# Mutating a minibinder against an archaeal CBS domain-containing protein

The target is a CBS domain-containing protein from Archaea.

Target sequence: MATRPFLRKSSKAKAVGKKVREVLCGNVMQHPHSLLWTDSMATVLDVLTKHDWDHVFIVDQDGAPMGRIHAVDLLKLVAKKTVNRDVAWMHSIPAQQALTHPPMTVRATTPLLKAGALMLTHDLNQIGVVDEEGALIGVVGHNTVARVLPRFLL

Starting binder sequence: SARDRVLTPRVRRLLMRAVRLQGEQLPGLSRRVYREIDRRVRRILARPGITAGEAEDALEDLADEFRGDRAAVKMLTYVAFMAVDMSQ

All structures and binding effects described here were predicted by computation, not measured in experiments.

## Step 1: Glu56 to Asp and Phe81 to Ile

Mutating Glu56 to Asp and Phe81 to Ile made the binder rank worse than the starting design, which remained the reference. Glu56, in helix 3, had formed a salt bridge with the target's Arg21. Phe81, in helix 4, had rested against target residues Gly17, Val20, Leu113 and Leu149. The mutant could not be placed reliably, so its contacts are unknown, though a shorter acid and a missing ring are both plausible liabilities.

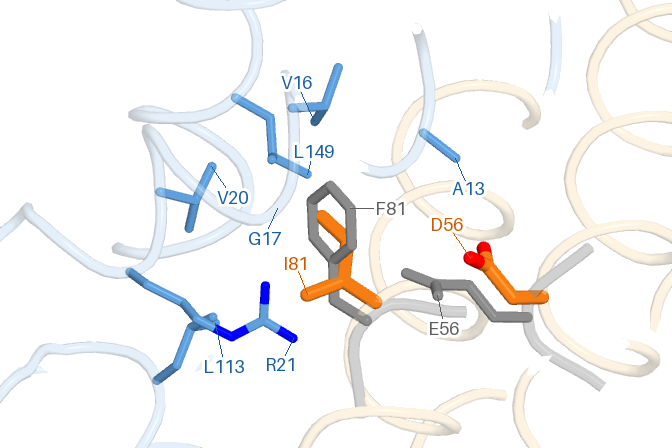
Phe81 to Ile and Glu56 to Asp near target Val20, Arg21 and Leu113, with old side chains gray, new ones orange and target residues blue. These views use one predicted model apiece and draw its polar contacts as dashes; a bond that most other predictions lack is treated as absent in the text.

## Step 2: Leu21 to Lys and Asp64 to Glu

With Leu21 to Lys and Asp64 to Glu, predicted affinity rose sharply, and this design became the reference. Leu21, in helix 1, had simply leaned on the target's His142. Lysine kept that contact and added a salt bridge to Asp123 and a hydrogen bond to Asn125, its long chain carrying a positive charge to a polar target loop. In helix 3, Asp64 had only grazed the target, and Glu64 found no lasting partner. Lysine is the likelier contributor, but neither mutation was tested alone.

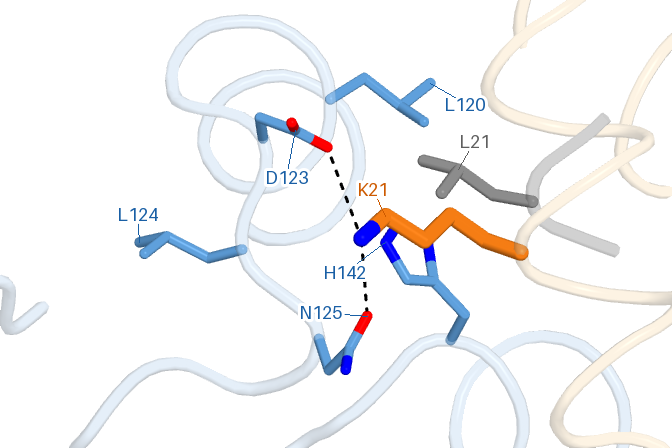
Leu21 to Lys beside target Asp123, Asn125 and His142.

## Step 3: Leu14 to Val and Lys74 to Leu

The combination of Leu14 to Val and Lys74 to Leu underperformed the reference in silico and was dropped. In helix 1, position 14 traded the target's Thr121 for Leu120. In helix 4, where lysine had made little contact, Leu74 settled against target Leu149, Pro150 and Leu153. That looks like a good hydrophobic match, but the binder also lost Glu56's salt bridge and Tyr78's hydrogen bond to target His142. Those losses may have outweighed the new packing.

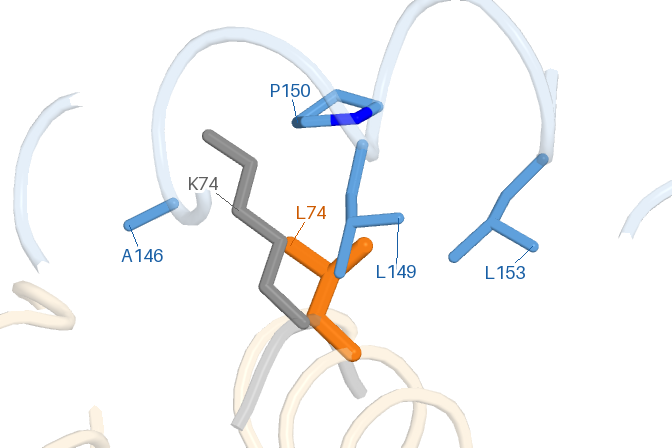
Lys74 to Leu among target Ala146, Leu149, Pro150 and Leu153.

## Step 4: Glu56 to Tyr and Met82 to Leu

Glu56 to Tyr with Met82 to Leu ranked worse and was not kept. The binder adopted a different pose, in which Tyr56 had no stable contact to replace the salt bridge with target Arg21. Met82, in helix 4, had nestled against the target's Leu113 and Leu120, whereas Leu82 only brushed Thr105. Either the lost charge or the switch from a flexible to a branched side chain could have unsettled the original arrangement.

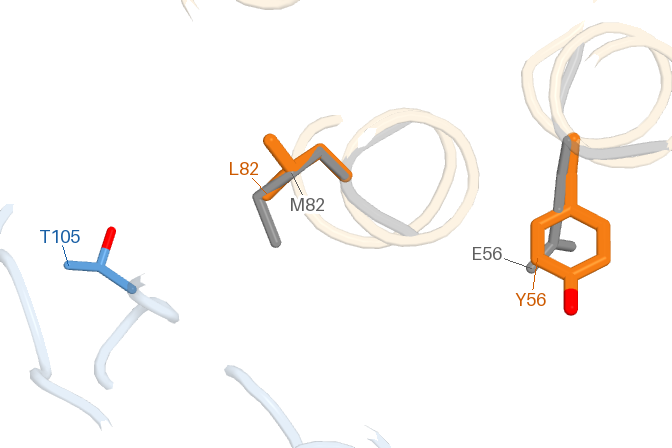
Met82 to Leu and Glu56 to Tyr with target Thr105, the old binder overlaid on the new pose.

## Step 5: Asp61 to Glu

Asp61 to Glu left predicted affinity essentially unchanged, so the reference stood. This helix 3 aspartate had paired with the target's Arg4. Glutamate held no such contact, while the binder's nearby Glu64 came to rest on target Leu7. The salt bridge was apparently worth little, or the new contact offset its loss.

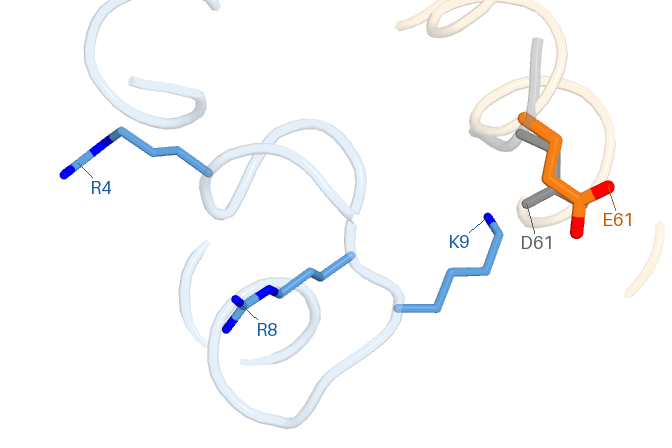
Asp61 to Glu near target Arg4, Arg8 and Lys9.

## Step 6: Glu64 to Tyr

After Glu64 to Tyr, predicted affinity fell steeply, and the mutation was discarded. Neither side chain touched the target consistently, yet the binder took up a different pose. The contacts at this position do not explain the result.

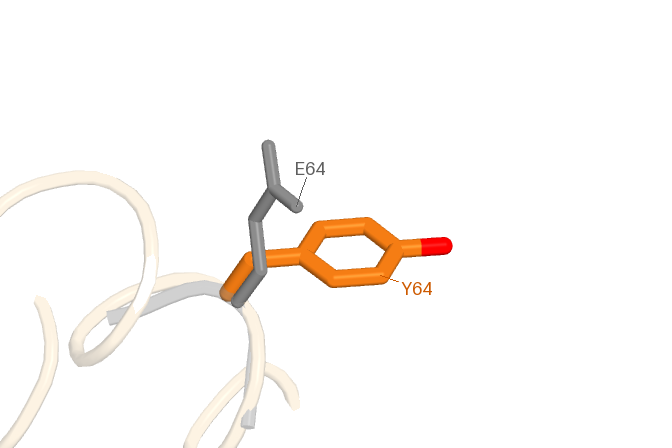
Glu64 to Tyr, with the old binder overlaid on the new pose and no target residue near enough to draw.

## Step 7: Tyr78 to Val

Tyr78 to Val ranked far worse than the reference and was rejected. This helix 4 tyrosine had packed against the target's His142 and Val145 and hydrogen-bonded to the histidine. Valine, short and lacking a hydroxyl, only skimmed Val145 and Leu149. The binder's Arg17 also lost its salt bridge to target Asp123, and Phe81 lost touch with Leu113. Since this was a single mutation, it suggests that the tyrosine helps seat the surrounding interface.

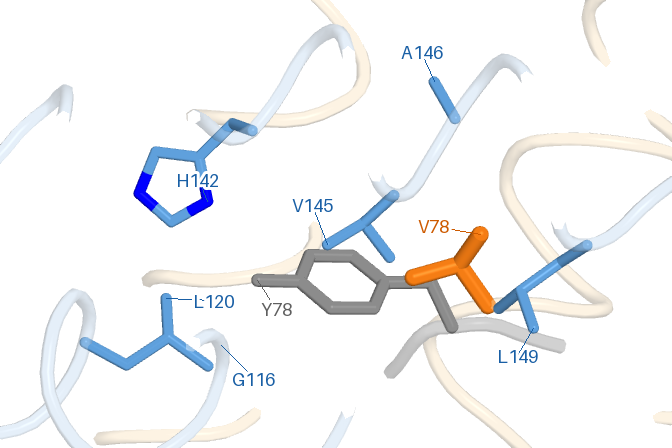
Tyr78 to Val near target His142, Val145 and Leu149.

## Step 8: Lys74 to Val

Lys74 to Val outperformed the reference in silico and took its place. Lysine had hardly reached the target's Ala146 and Leu149, whereas valine fitted against both and against Pro150. A compact hydrophobic group probably suits this nonpolar patch better than a long, charged one. Elsewhere, the binder's Arg70 gained contact with Pro150 and Met82 with Ala117, while Thr77 left Leu149. Leucine had also packed here in step 3, but its accompanying mutation prevents a direct comparison.

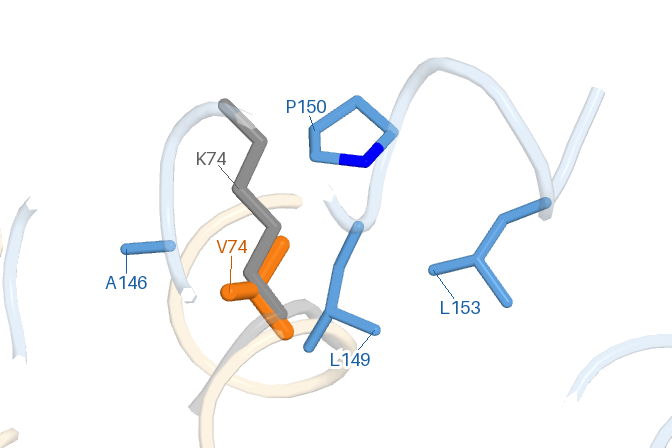
Lys74 to Val against target Ala146, Leu149 and Pro150.

## Step 9: Arg17 to Phe and Phe81 to Val

Pairing Arg17 to Phe with Phe81 to Val caused a large fall in predicted affinity, and neither was retained. Arg17, in helix 1, had made a salt bridge with the target's Asp123 and a hydrogen bond to the backbone of Leu120. Phenylalanine touched both residues but could form neither bond, and the binder's Lys21 lost its bridge to Asp123 as well. Val81 still packed against target Gly17 but no longer reached Val16, Val20, Leu113 or Leu149. Polar anchoring and hydrophobic coverage were lost together, so the blame cannot be divided.

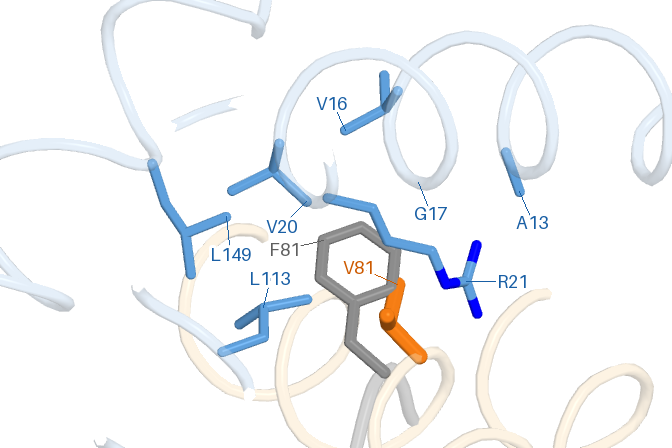
Phe81 to Val near target Val16, Gly17, Val20, Leu113 and Leu149.

## Step 10: Leu14 to Met and Arg17 to Val

The design carrying Leu14 to Met and Arg17 to Val underperformed in silico and was set aside. Leu14 had rested on the target's Thr121, which methionine only grazed. Val17 scarcely met target Leu120 and offered nothing to Asp123. Losing the arginine's reach and charge seems the likelier cause, although position 14 may have contributed.

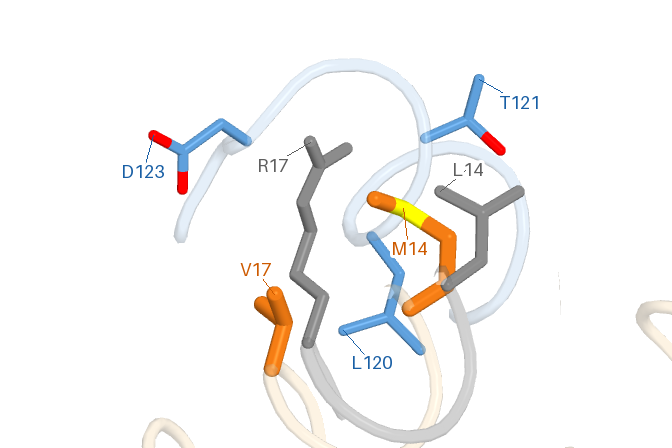
Arg17 to Val and Leu14 to Met beside target Leu120, Thr121 and Asp123.

## Step 11: Asp85 to Gln

Asp85 to Gln ranked level with the reference, so aspartate stayed. This helix 4 position gave up its salt bridge with the target's Arg21 and lay against Leu113 and Lys114 instead. The new packing may have compensated, or the bridge may have added little.

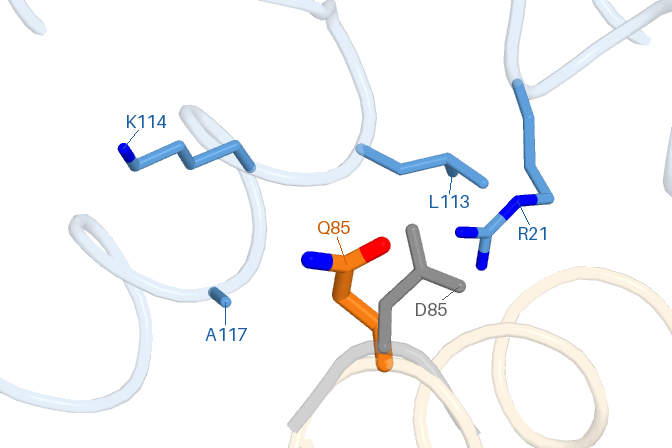
Asp85 to Gln near target Arg21, Leu113 and Lys114.

## Step 12: Gln25 to Ser

Predicted affinity held steady with Gln25 to Ser, and the reference was unchanged. The helix 1 glutamine had hydrogen-bonded to the backbone of the target's Asn143, while the shorter serine merely touched that residue. The bond appears to have been dispensable.

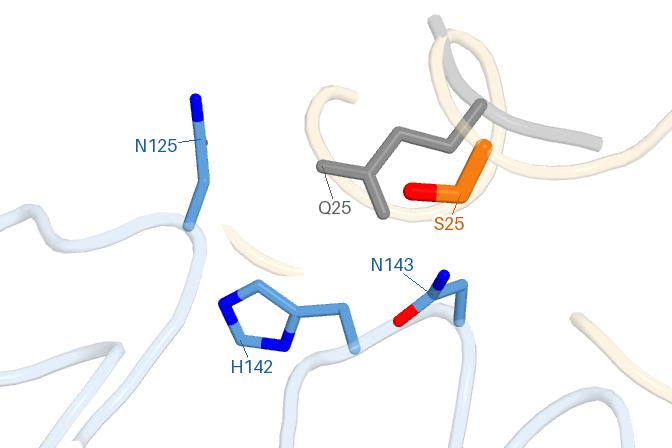
Gln25 to Ser near target Asn125, His142 and Asn143.

## Step 13: Gln22 to Met and Glu60 to Phe

Together, Gln22 to Met and Glu60 to Phe raised predicted affinity, giving a new reference. In helix 1, Gln22 had hydrogen-bonded to the backbone of the target's His142, and methionine replaced that bond with packing against His142 and Ala146. In helix 3, Phe60 kept glutamate's contact with target Ala13 and extended to Leu7. Both mutations put hydrophobic side chains against largely nonpolar surfaces, which plausibly explains the gain, but their separate effects are unknown.

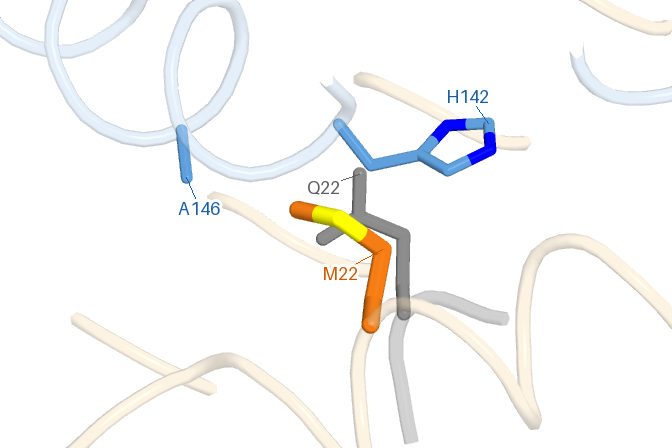
Gln22 to Met beside target His142 and Ala146.

## Step 14: Arg17 to Ala and Met82 to Phe

Arg17 to Ala combined with Met82 to Phe ranked worse and was not carried forward. Phe82 preserved methionine's contacts with the target's Leu113, Ala117 and Leu120 and added Gly116. Ala17, however, lost the bonds to Asp123 and the Leu120 backbone, and the binder's Met22 slipped off target His142. Arginine's removal could have masked a benefit from the ring, or the ring could itself have been unhelpful.

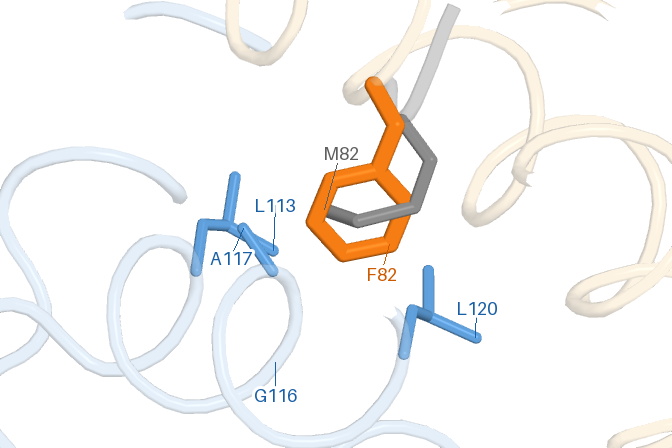
Met82 to Phe among target Leu113, Gly116, Ala117 and Leu120.

## Step 15: Ile50 to Leu and Asp85 to Val

Ile50 to Leu plus Asp85 to Val performed about like the reference in silico and was not adopted. Position 50, in a binder loop, had no persistent target contact with either residue. Val85 exchanged the salt bridge to target Arg21 for packing on Leu113. As with glutamine, this suggests that position 85 does not need a charge.

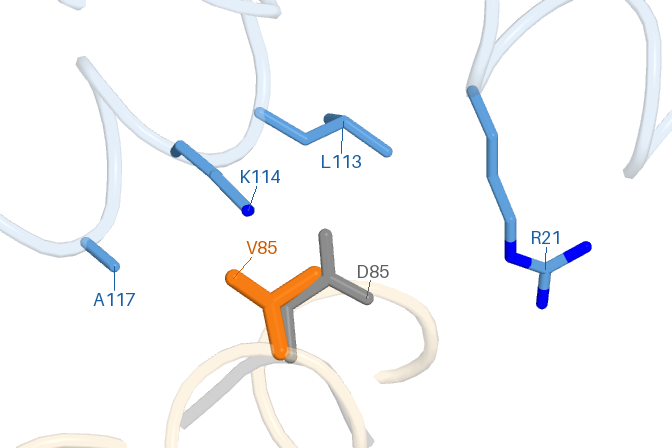
Asp85 to Val near target Arg21 and Leu113.

## Step 16: Leu14 to Ala and Tyr78 to Met

Mutating Leu14 to Ala and Tyr78 to Met ranked far worse, leaving the reference in place. Leu14 had been only lightly engaged by this point, and alanine made no lasting contact. Met78 kept the target's Leu113 but abandoned His142 and Val145 for Gly116 and Ala117. The pose shifted, and the binder's Arg17 lost its hydrogen bond to target Leu120. Although two positions changed, the result echoes step 7 and suggests that hydrophobicity alone cannot replace the tyrosine.

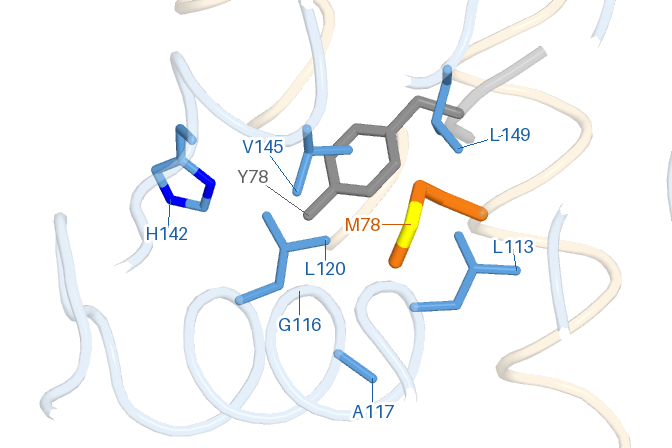
Tyr78 to Met among target Leu113, Gly116, Ala117, His142 and Val145.

## The final design

The best design was the reference from step 13, carrying Leu21 to Lys, Gln22 to Met, Glu60 to Phe, Asp64 to Glu and Lys74 to Val. It ranked far better than the starting binder and had a confidently predicted interface, in which Glu64 hydrogen-bonded to the backbone of target Leu7.

Final binder sequence: SARDRVLTPRVRRLLMRAVRKMGEQLPGLSRRVYREIDRRVRRILARPGITAGEAEDALFDLAEEFRGDRAAVVMLTYVAFMAVDMSQ

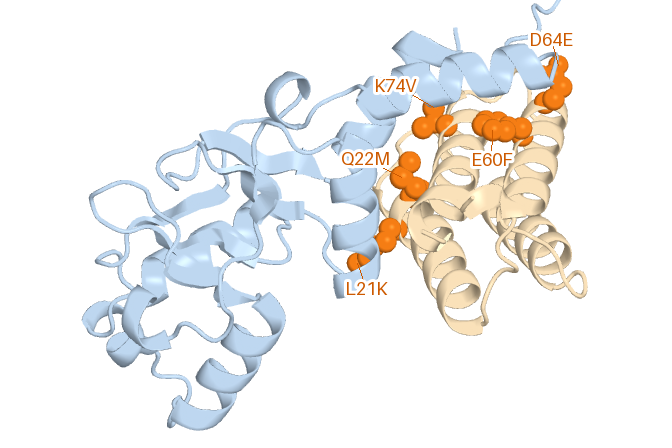
The final complex, with the target pale blue, the binder pale orange and side chains that differ from the start as orange spheres.

## What this target wants from a binder

The predictions favored a hydrophobic face on binder helix 4. Tyr78 supplied a ring and a hydrogen bond at target His142, Phe81 covered the patch around Val20, Leu113 and Leu149, and Met82 lay against Ala117 and Leu120. A compact nonpolar residue suited position 74, while Met22 and Phe60, introduced together, extended the packing.

They also favored long, positive side chains at binder positions 17 and 21, facing the target's Asp123. Binder positions 25, 61 and 85 tolerated the loss of their polar bonds.

The main things to avoid were aliphatic replacements for Tyr78 and tyrosine at position 64. Designs that replaced Leu14, Arg17, Glu56, Phe81 or Met82 also ranked worse, but always carried a second mutation, so the case for keeping each is less certain.